Biochemist: The target is a STAS domain-containing protein from Nocardia: MANQVSPRRPRMSRRLLSHNHPPSNTGVFAHGQLRIRGETPRPGLRLLTVLGELDLATSPLLDRVVRDSERIPAMVVDMSEVAFLGFAGVDVLVRAAERADDGRRRFAVVVSTRPTQRAFELTGAYAWIGCYPRLDMALRAVAE

The starting minibinder is: SKRKRRSRLVDMILYYIERQYGGDPSPYFNALMNAESPEEIERALREIAEEFGIPPAVLENAIEYMKAVFEEEQQ

Predicted complex (target, then binder):
Amino acid sequence: MANQVSPRRPRMSRRLLSHNHPPSNTGVFAHGQLRIRGETPRPGLRLLTVLGELDLATSPLLDRVVRDSERIPAMVVDMSEVAFLGFAGVDVLVRAAERADDGRRRFAVVVSTRPTQRAFELTGAYAWIGCYPRLDMALRAVAE
Amino acid sequence: SKRKRRSRLVDMILYYIERQYGGDPSPYFNALMNAESPEEIERALREIAEEFGIPPAVLENAIEYMKAVFEEEQQ
Repeated sequence: MANQVSPRRPRMSRRLLSHNHPPSNTGVFAHGQLRIRGETPRPGLRLLTVLGELDLATSPLLDRVVRDSERIPAMVVDMSEVAFLGFAGVDVLVRAAERADDGRRRFAVVVSTRPTQRAFELTGAYAWIGCYPRLDMALRAVAE
Repeated sequence: SKRKRRSRLVDMILYYIERQYGGDPSPYFNALMNAESPEEIERALREIAEEFGIPPAVLENAIEYMKAVFEEEQQ
């Protein structure tokens, strides 16, 4: 990172945004009963924390947030606060995993609650997605 | 391809039905993959529901999502 500062303007570096501006990759996205918190805990890793319900009406938001983040080589989707996961939500995650594999990106999902475990069991989604019972395990899986 | 998304969704729906309600819904795979209209999709899913005893709420969820995927294929 460049430490140089111009008299009246910050110097541009690989980090083009000001440290005083909200982090460029942090945000909350919401639609209906779904909320998604996006973070970039470190360069090269995107963490999406998903809360609420994933059905036909809300799953397009997750799809958009995932796709907007796919330039980052590693992603974790944390489903620990998801209360309902329907076919539409599972499909978004399976397709995201497939795109990640095609693009040689690392992708993992935290599946830690009975509703999400049940949905993955009943749809067979575990066959397509690297799933972990805890966030720390998923983070380690995508680091390598 | 557009049909890869449909194929995966059909697999998920049929797997769900087999696991949740029993029986073998695999004979319906081709009917769902070869459907050329929203009406054909709905008819096939309603036939599955009659055979396997699928609750109305699950059936309607599957119909709505399959129709949405079909409509995306047309774009």

Structural biologist: Every structure here, and every gain, loss or tie, is a computational estimate rather than a measurement.

Biochemist: What does the binder edit E64A do?

Structural biologist: It is predicted to be deleterious. E64, on binder helix 4, rests against target loop residue L56. With alanine, the binder cannot be placed confidently, perhaps because the short side chain gives up that packing. The starting design remains the template for further edits.

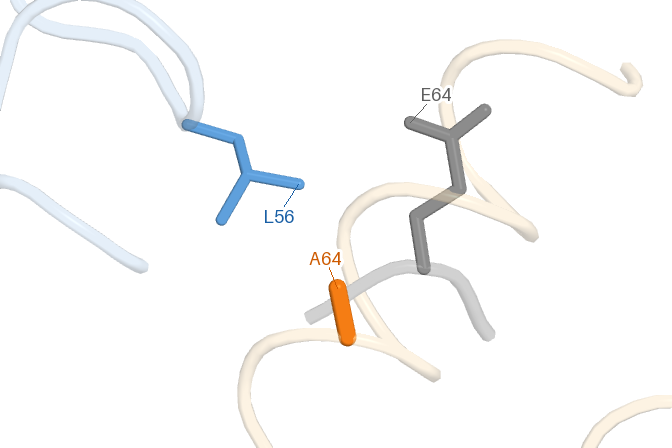
E64A beside target L56, with the old side chain gray, the new one orange and target residues blue. Here and below, any dashes link polar atoms that lie close in one sampled model; the text goes by what most predictions agree on, which may be fewer bonds.

Biochemist: What about V10I, Y15N and A49G together?

Structural biologist: Predicted affinity rises sharply, and this becomes the template. Binder positions 10 and 49 make no consistent target contact before or after. On helix 1, Y15 lies against target L122, T123 and G124, whereas asparagine only grazes the first two, and binder R19 now reaches L122. Removing the ring may let the helix settle, but no single edit can take the credit.

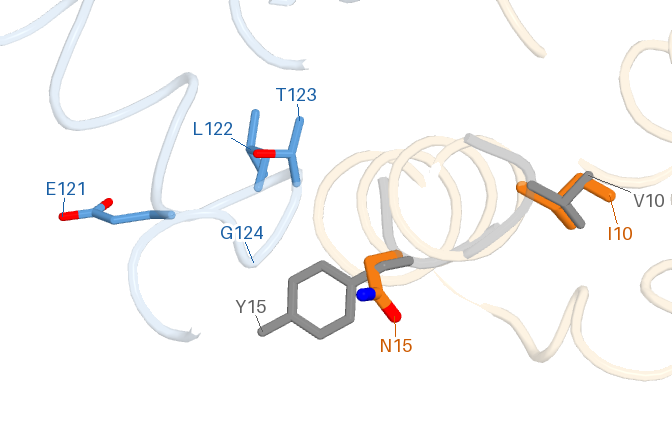
Y15N and V10I, with target E121, L122, T123 and G124.

Biochemist: And Y65S, on helix 4?

Structural biologist: The calculation favors it, so it is kept. The tyrosine packs against target L56, F87, A88 and D91 and hydrogen-bonds to D91. Serine gives up most of this, but binder N61 gains a hydrogen bond to the backbone of target F87. Possibly the smaller residue lets helix 4 sit better.

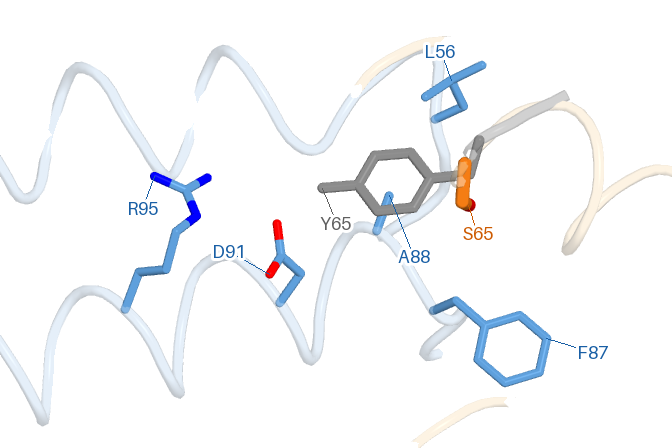
Y65S, with target L56, F87, A88, D91 and R95.

Biochemist: How does M12E fare?

Structural biologist: It is a much poorer predicted binder and is dropped. M12, on helix 1, covers target V90, D91 and T123, and with glutamate no reliable pose emerges. The likely problem is burying a negative charge beside a valine and an aspartate.

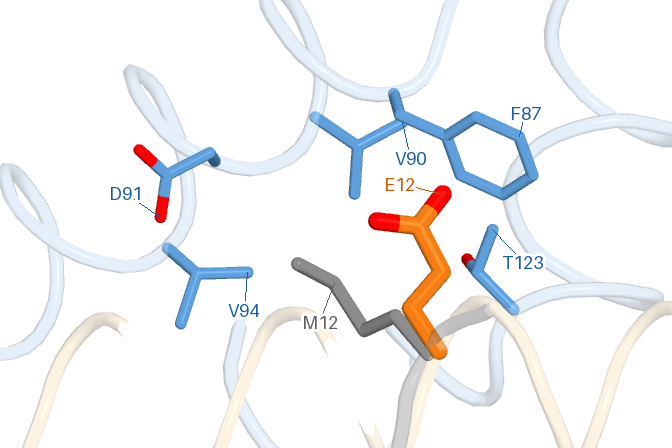
M12E laid onto the earlier design's pose, with target F87, V90, D91, V94 and T123.

Biochemist: Next round, E64R?

Structural biologist: It is strongly disfavored by the calculation, so E64 stays. The model can no longer dock the binder with confidence. Arginine is long enough to reach target L56, so the charge reversal may matter, though the contacts don't show how.

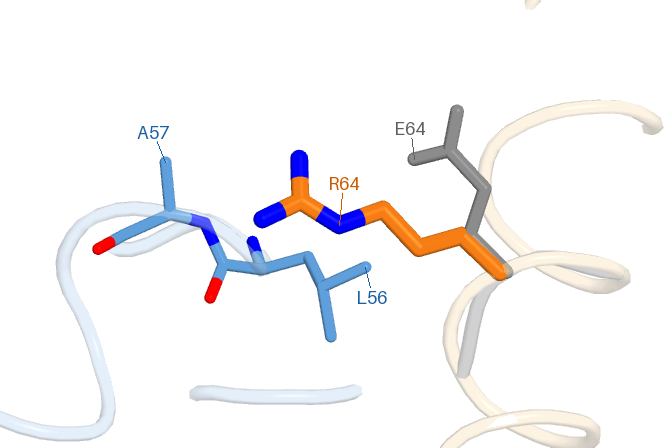
E64R laid onto the earlier design's pose, with target L56 and A57.

Biochemist: What happens with L9M?

Structural biologist: This is predicted to be beneficial and joins the template. Leucine on helix 1 only brushes target F87, while methionine packs against both F87 and D91. Its longer, flexible chain apparently fills that space better, even though binder N61 loses its hydrogen bond.

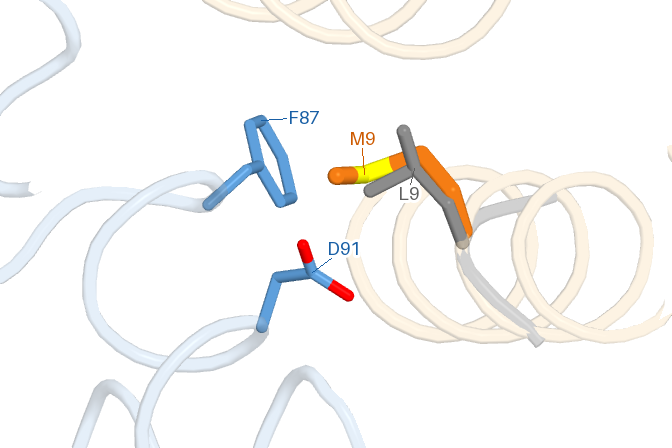
L9M, with target F87 and D91.

Biochemist: And R5K, M12L and N15V in one round?

Structural biologist: Predicted affinity falls steeply, and the template is unchanged. In it, binder R5 forms a salt bridge with target D91, M12 touches target V90, D91, T123 and W128, and N15 meets T123. The variant's placement is too uncertain to say which change does the damage.

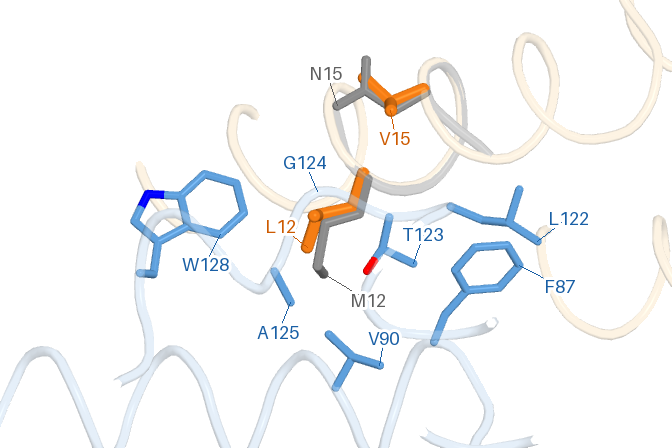
M12L and N15V laid onto the earlier design's pose, with target F87, V90, L122, T123, G124, A125 and W128.

Biochemist: What about M12Y, I13K and E64F?

Structural biologist: The set is predicted to be highly deleterious and is discarded, again without a trustworthy pose. Binder I13 packs on target F87, so lysine would put a charge against a nonpolar ring. That is one suspect, but new aromatics also replace the contacts of M12 and E64.

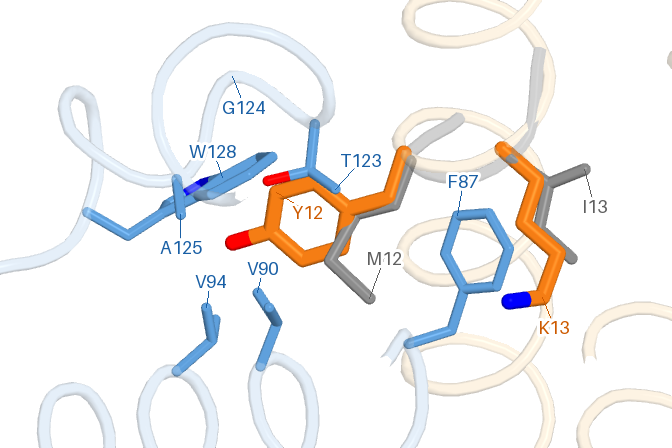
M12Y and I13K laid onto the earlier design's pose, with target F87, V90, V94, T123, G124, A125 and W128.

Biochemist: And M12L with N61D and E64Q?

Structural biologist: That is a better predicted binder and the new template. L12 keeps target V90, D91 and T123 but loses W128, and Q64 only skims target L56. Where N61 hardly meets target F84 and F87, D61 packs on F87 and hydrogen-bonds to its backbone. A carboxylate suits the exposed backbone NH groups at a helix's start, where F87 lies. Binder V58 also gains F87, and Y16 gains T123. Credit is shared, but leucine at 12 is evidently tolerated here.

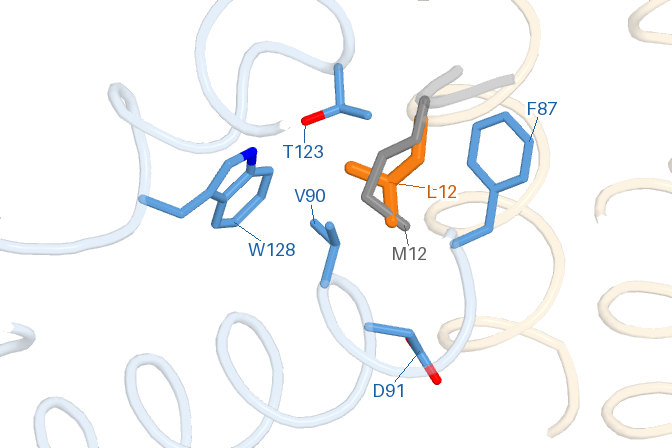
M12L, with target F87, V90, D91, T123 and W128.

Biochemist: What does Y16F do?

Structural biologist: It is predicted to be neutral, and Y16 stays. Either ring on helix 1 packs against target F87, L122 and T123, and the hydrogen bond to L122 runs between backbones. The hydroxyl seems dispensable.

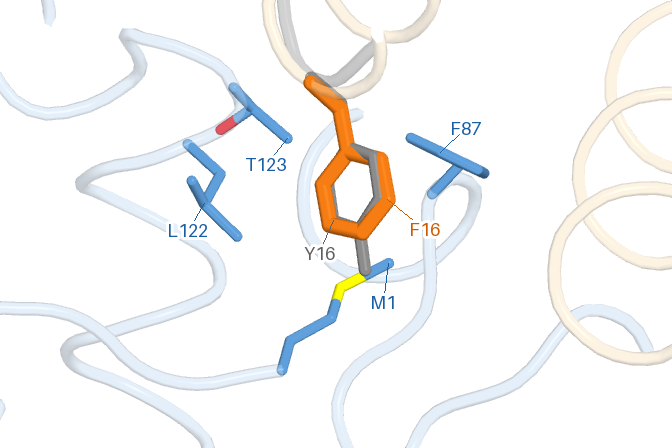
Y16F, with target M1, F87, L122 and T123.

Biochemist: Now L12I, R19K and Q64Y?

Structural biologist: The calculation disfavors them, so none is kept. I12 adds target F87, Y64 packs on target L56, and binder N15 gains a hydrogen bond to the L122 backbone. However, K19 loses arginine's hydrogen bond to the backbone of target E121. That loss may outweigh the gains, though it isn't tested alone.

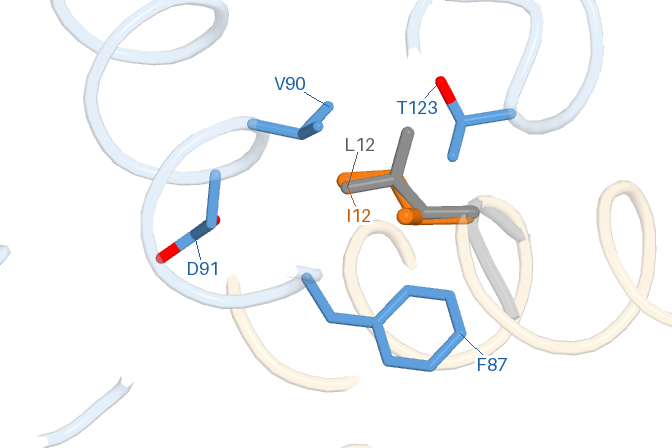
L12I, with target F87, V90, D91 and T123.

Biochemist: How about R5Q, R8E and Y16F?

Structural biologist: Predicted affinity falls, and the template stands. Q5 trades the salt bridge with target D91 for a hydrogen bond. R8 packs on target V94 and pairs with E98, whereas E8 puts a negative charge near both D91 and E98. F16 keeps its contacts and is neutral alone, so the charge changes are the likelier cause.

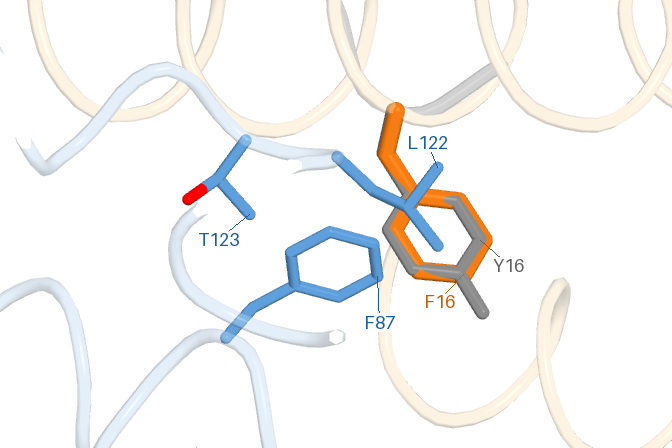
Y16F, with target F87, L122 and T123.

Biochemist: And L12Y by itself?

Structural biologist: Predicted affinity is about level, so L12 stays. Tyrosine adds target V94 to leucine's contacts, while binder Y16 loses T123 and V58 loses F87. The site appears to accept a ring, so tyrosine alone probably doesn't explain the earlier result with I13K and E64F.

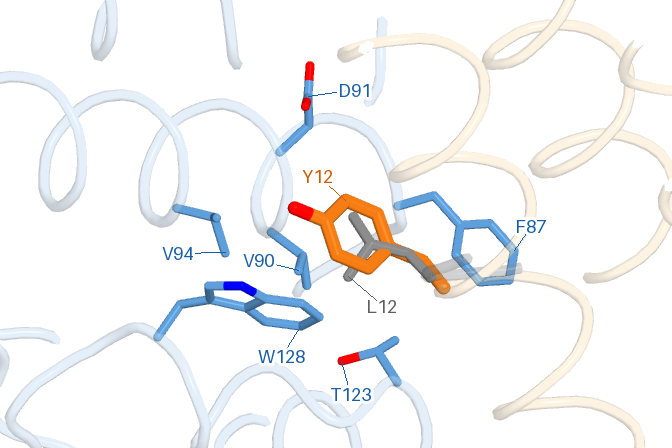
L12Y, with target F87, V90, D91, V94, T123 and W128.

Biochemist: What comes of K4R, Y16F and D61N?

Structural biologist: This is a far poorer predicted binder and is set aside. R4 preserves lysine's salt bridge with target E98, and F16 packs as before. The clearest loss is around target F87, where N61 makes no backbone hydrogen bond and binder V58 loses contact.

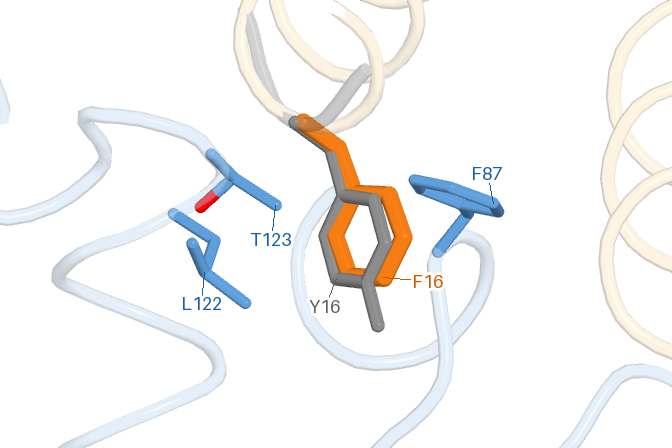
Y16F, with target F87, L122 and T123.

Biochemist: And D61N alone?

Structural biologist: It is predicted to be deleterious, so D61 remains. Asparagine only brushes target G86 and F87, and both the hydrogen bond and the V58 contact disappear. This supports a role for the carboxylate, although the drop is smaller than with K4R and Y16F alongside.

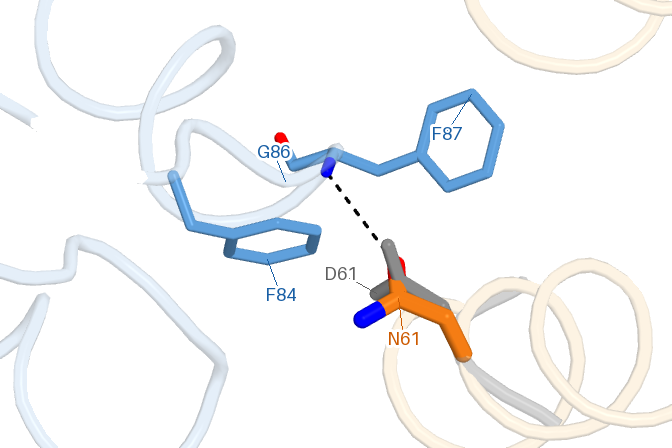
D61N, with target F84, G86 and F87.

Biochemist: What about L12V, S65V and A68R?

Structural biologist: Together they are predicted to be neutral and are not adopted. V12 exchanges target D91 for F87 and W128. On helix 4, V65 packs on target F87 and A88, and R68 packs on target L56 and hydrogen-bonds to its backbone, where serine and alanine make only glancing contact. The added contacts bring no net gain.

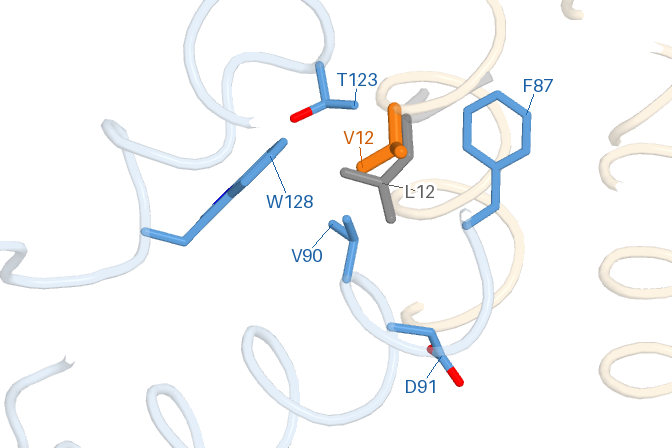
L12V, with target F87, V90, D91, T123 and W128.

Biochemist: And D61E, A62M and S65M?

Structural biologist: They are disfavored by the calculation and left out. E61 keeps the hydrogen bond to target F87, M62 packs on that residue as alanine does, and M65 presses against F87 and A88. Yet binder L12, Y16 and V58 each lose a contact, suggesting that the combined bulk shifts the binder.

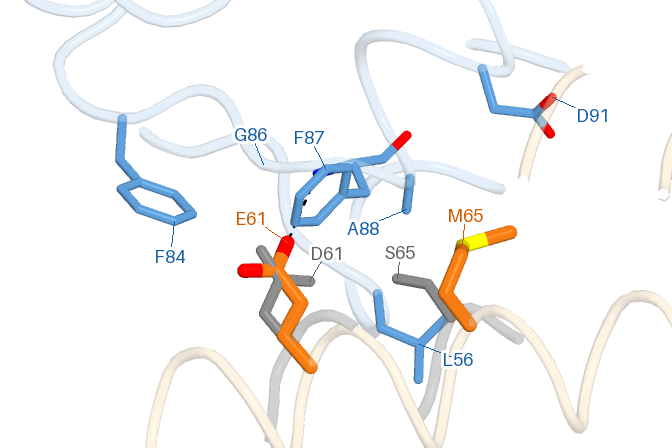
D61E and S65M, with target L56, F84, G86, F87, A88 and D91.

Biochemist: Which design comes out best overall?

Structural biologist: The template carrying L9M, V10I, M12L, Y15N, A49G, N61D, E64Q and Y65S. It is a far better predicted binder than the start, with a confidently modelled interface.

Its sequence is: SKRKRRSRMIDLILNYIERQYGGDPSPYFNALMNAESPEEIERALREIGEEFGIPPAVLEDAIQSMKAVFEEEQQ

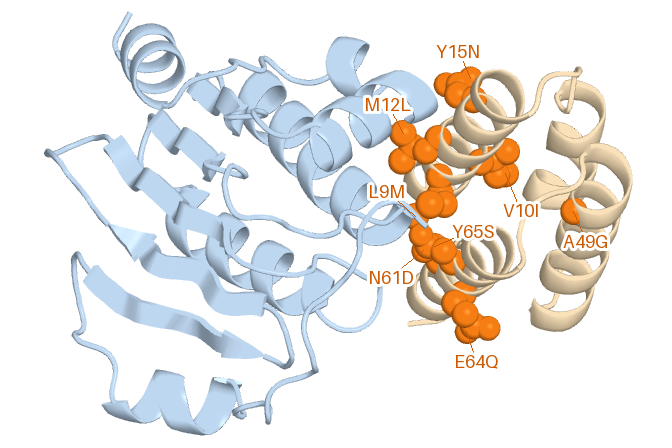
The final complex, with the target pale blue, the binder pale orange and side chains that differ from the start as orange spheres.

Biochemist: So what does this target want from a binder?

Structural biologist: The predictions favor nonpolar packing around target F87, supplied by binder M9, I13, Y16, V58 and A62, with aspartate at 61 bonding to its backbone. Position 12 suits an uncharged, largely hydrophobic side chain over target V90 and T123, and either tyrosine or phenylalanine serves at 16.

Around that core, the favored design pairs binder K4, R5 and R8 with target D91 and E98, while N15, R19 and Q20 hydrogen-bond to target T123, E121 and R118, respectively. Serine is preferred to tyrosine at 65. The calculations argue against glutamate at 12, alanine or arginine at 64, asparagine at 61 and, less directly, lost positive charge at 5 and 8 or extra bulk on helix 4.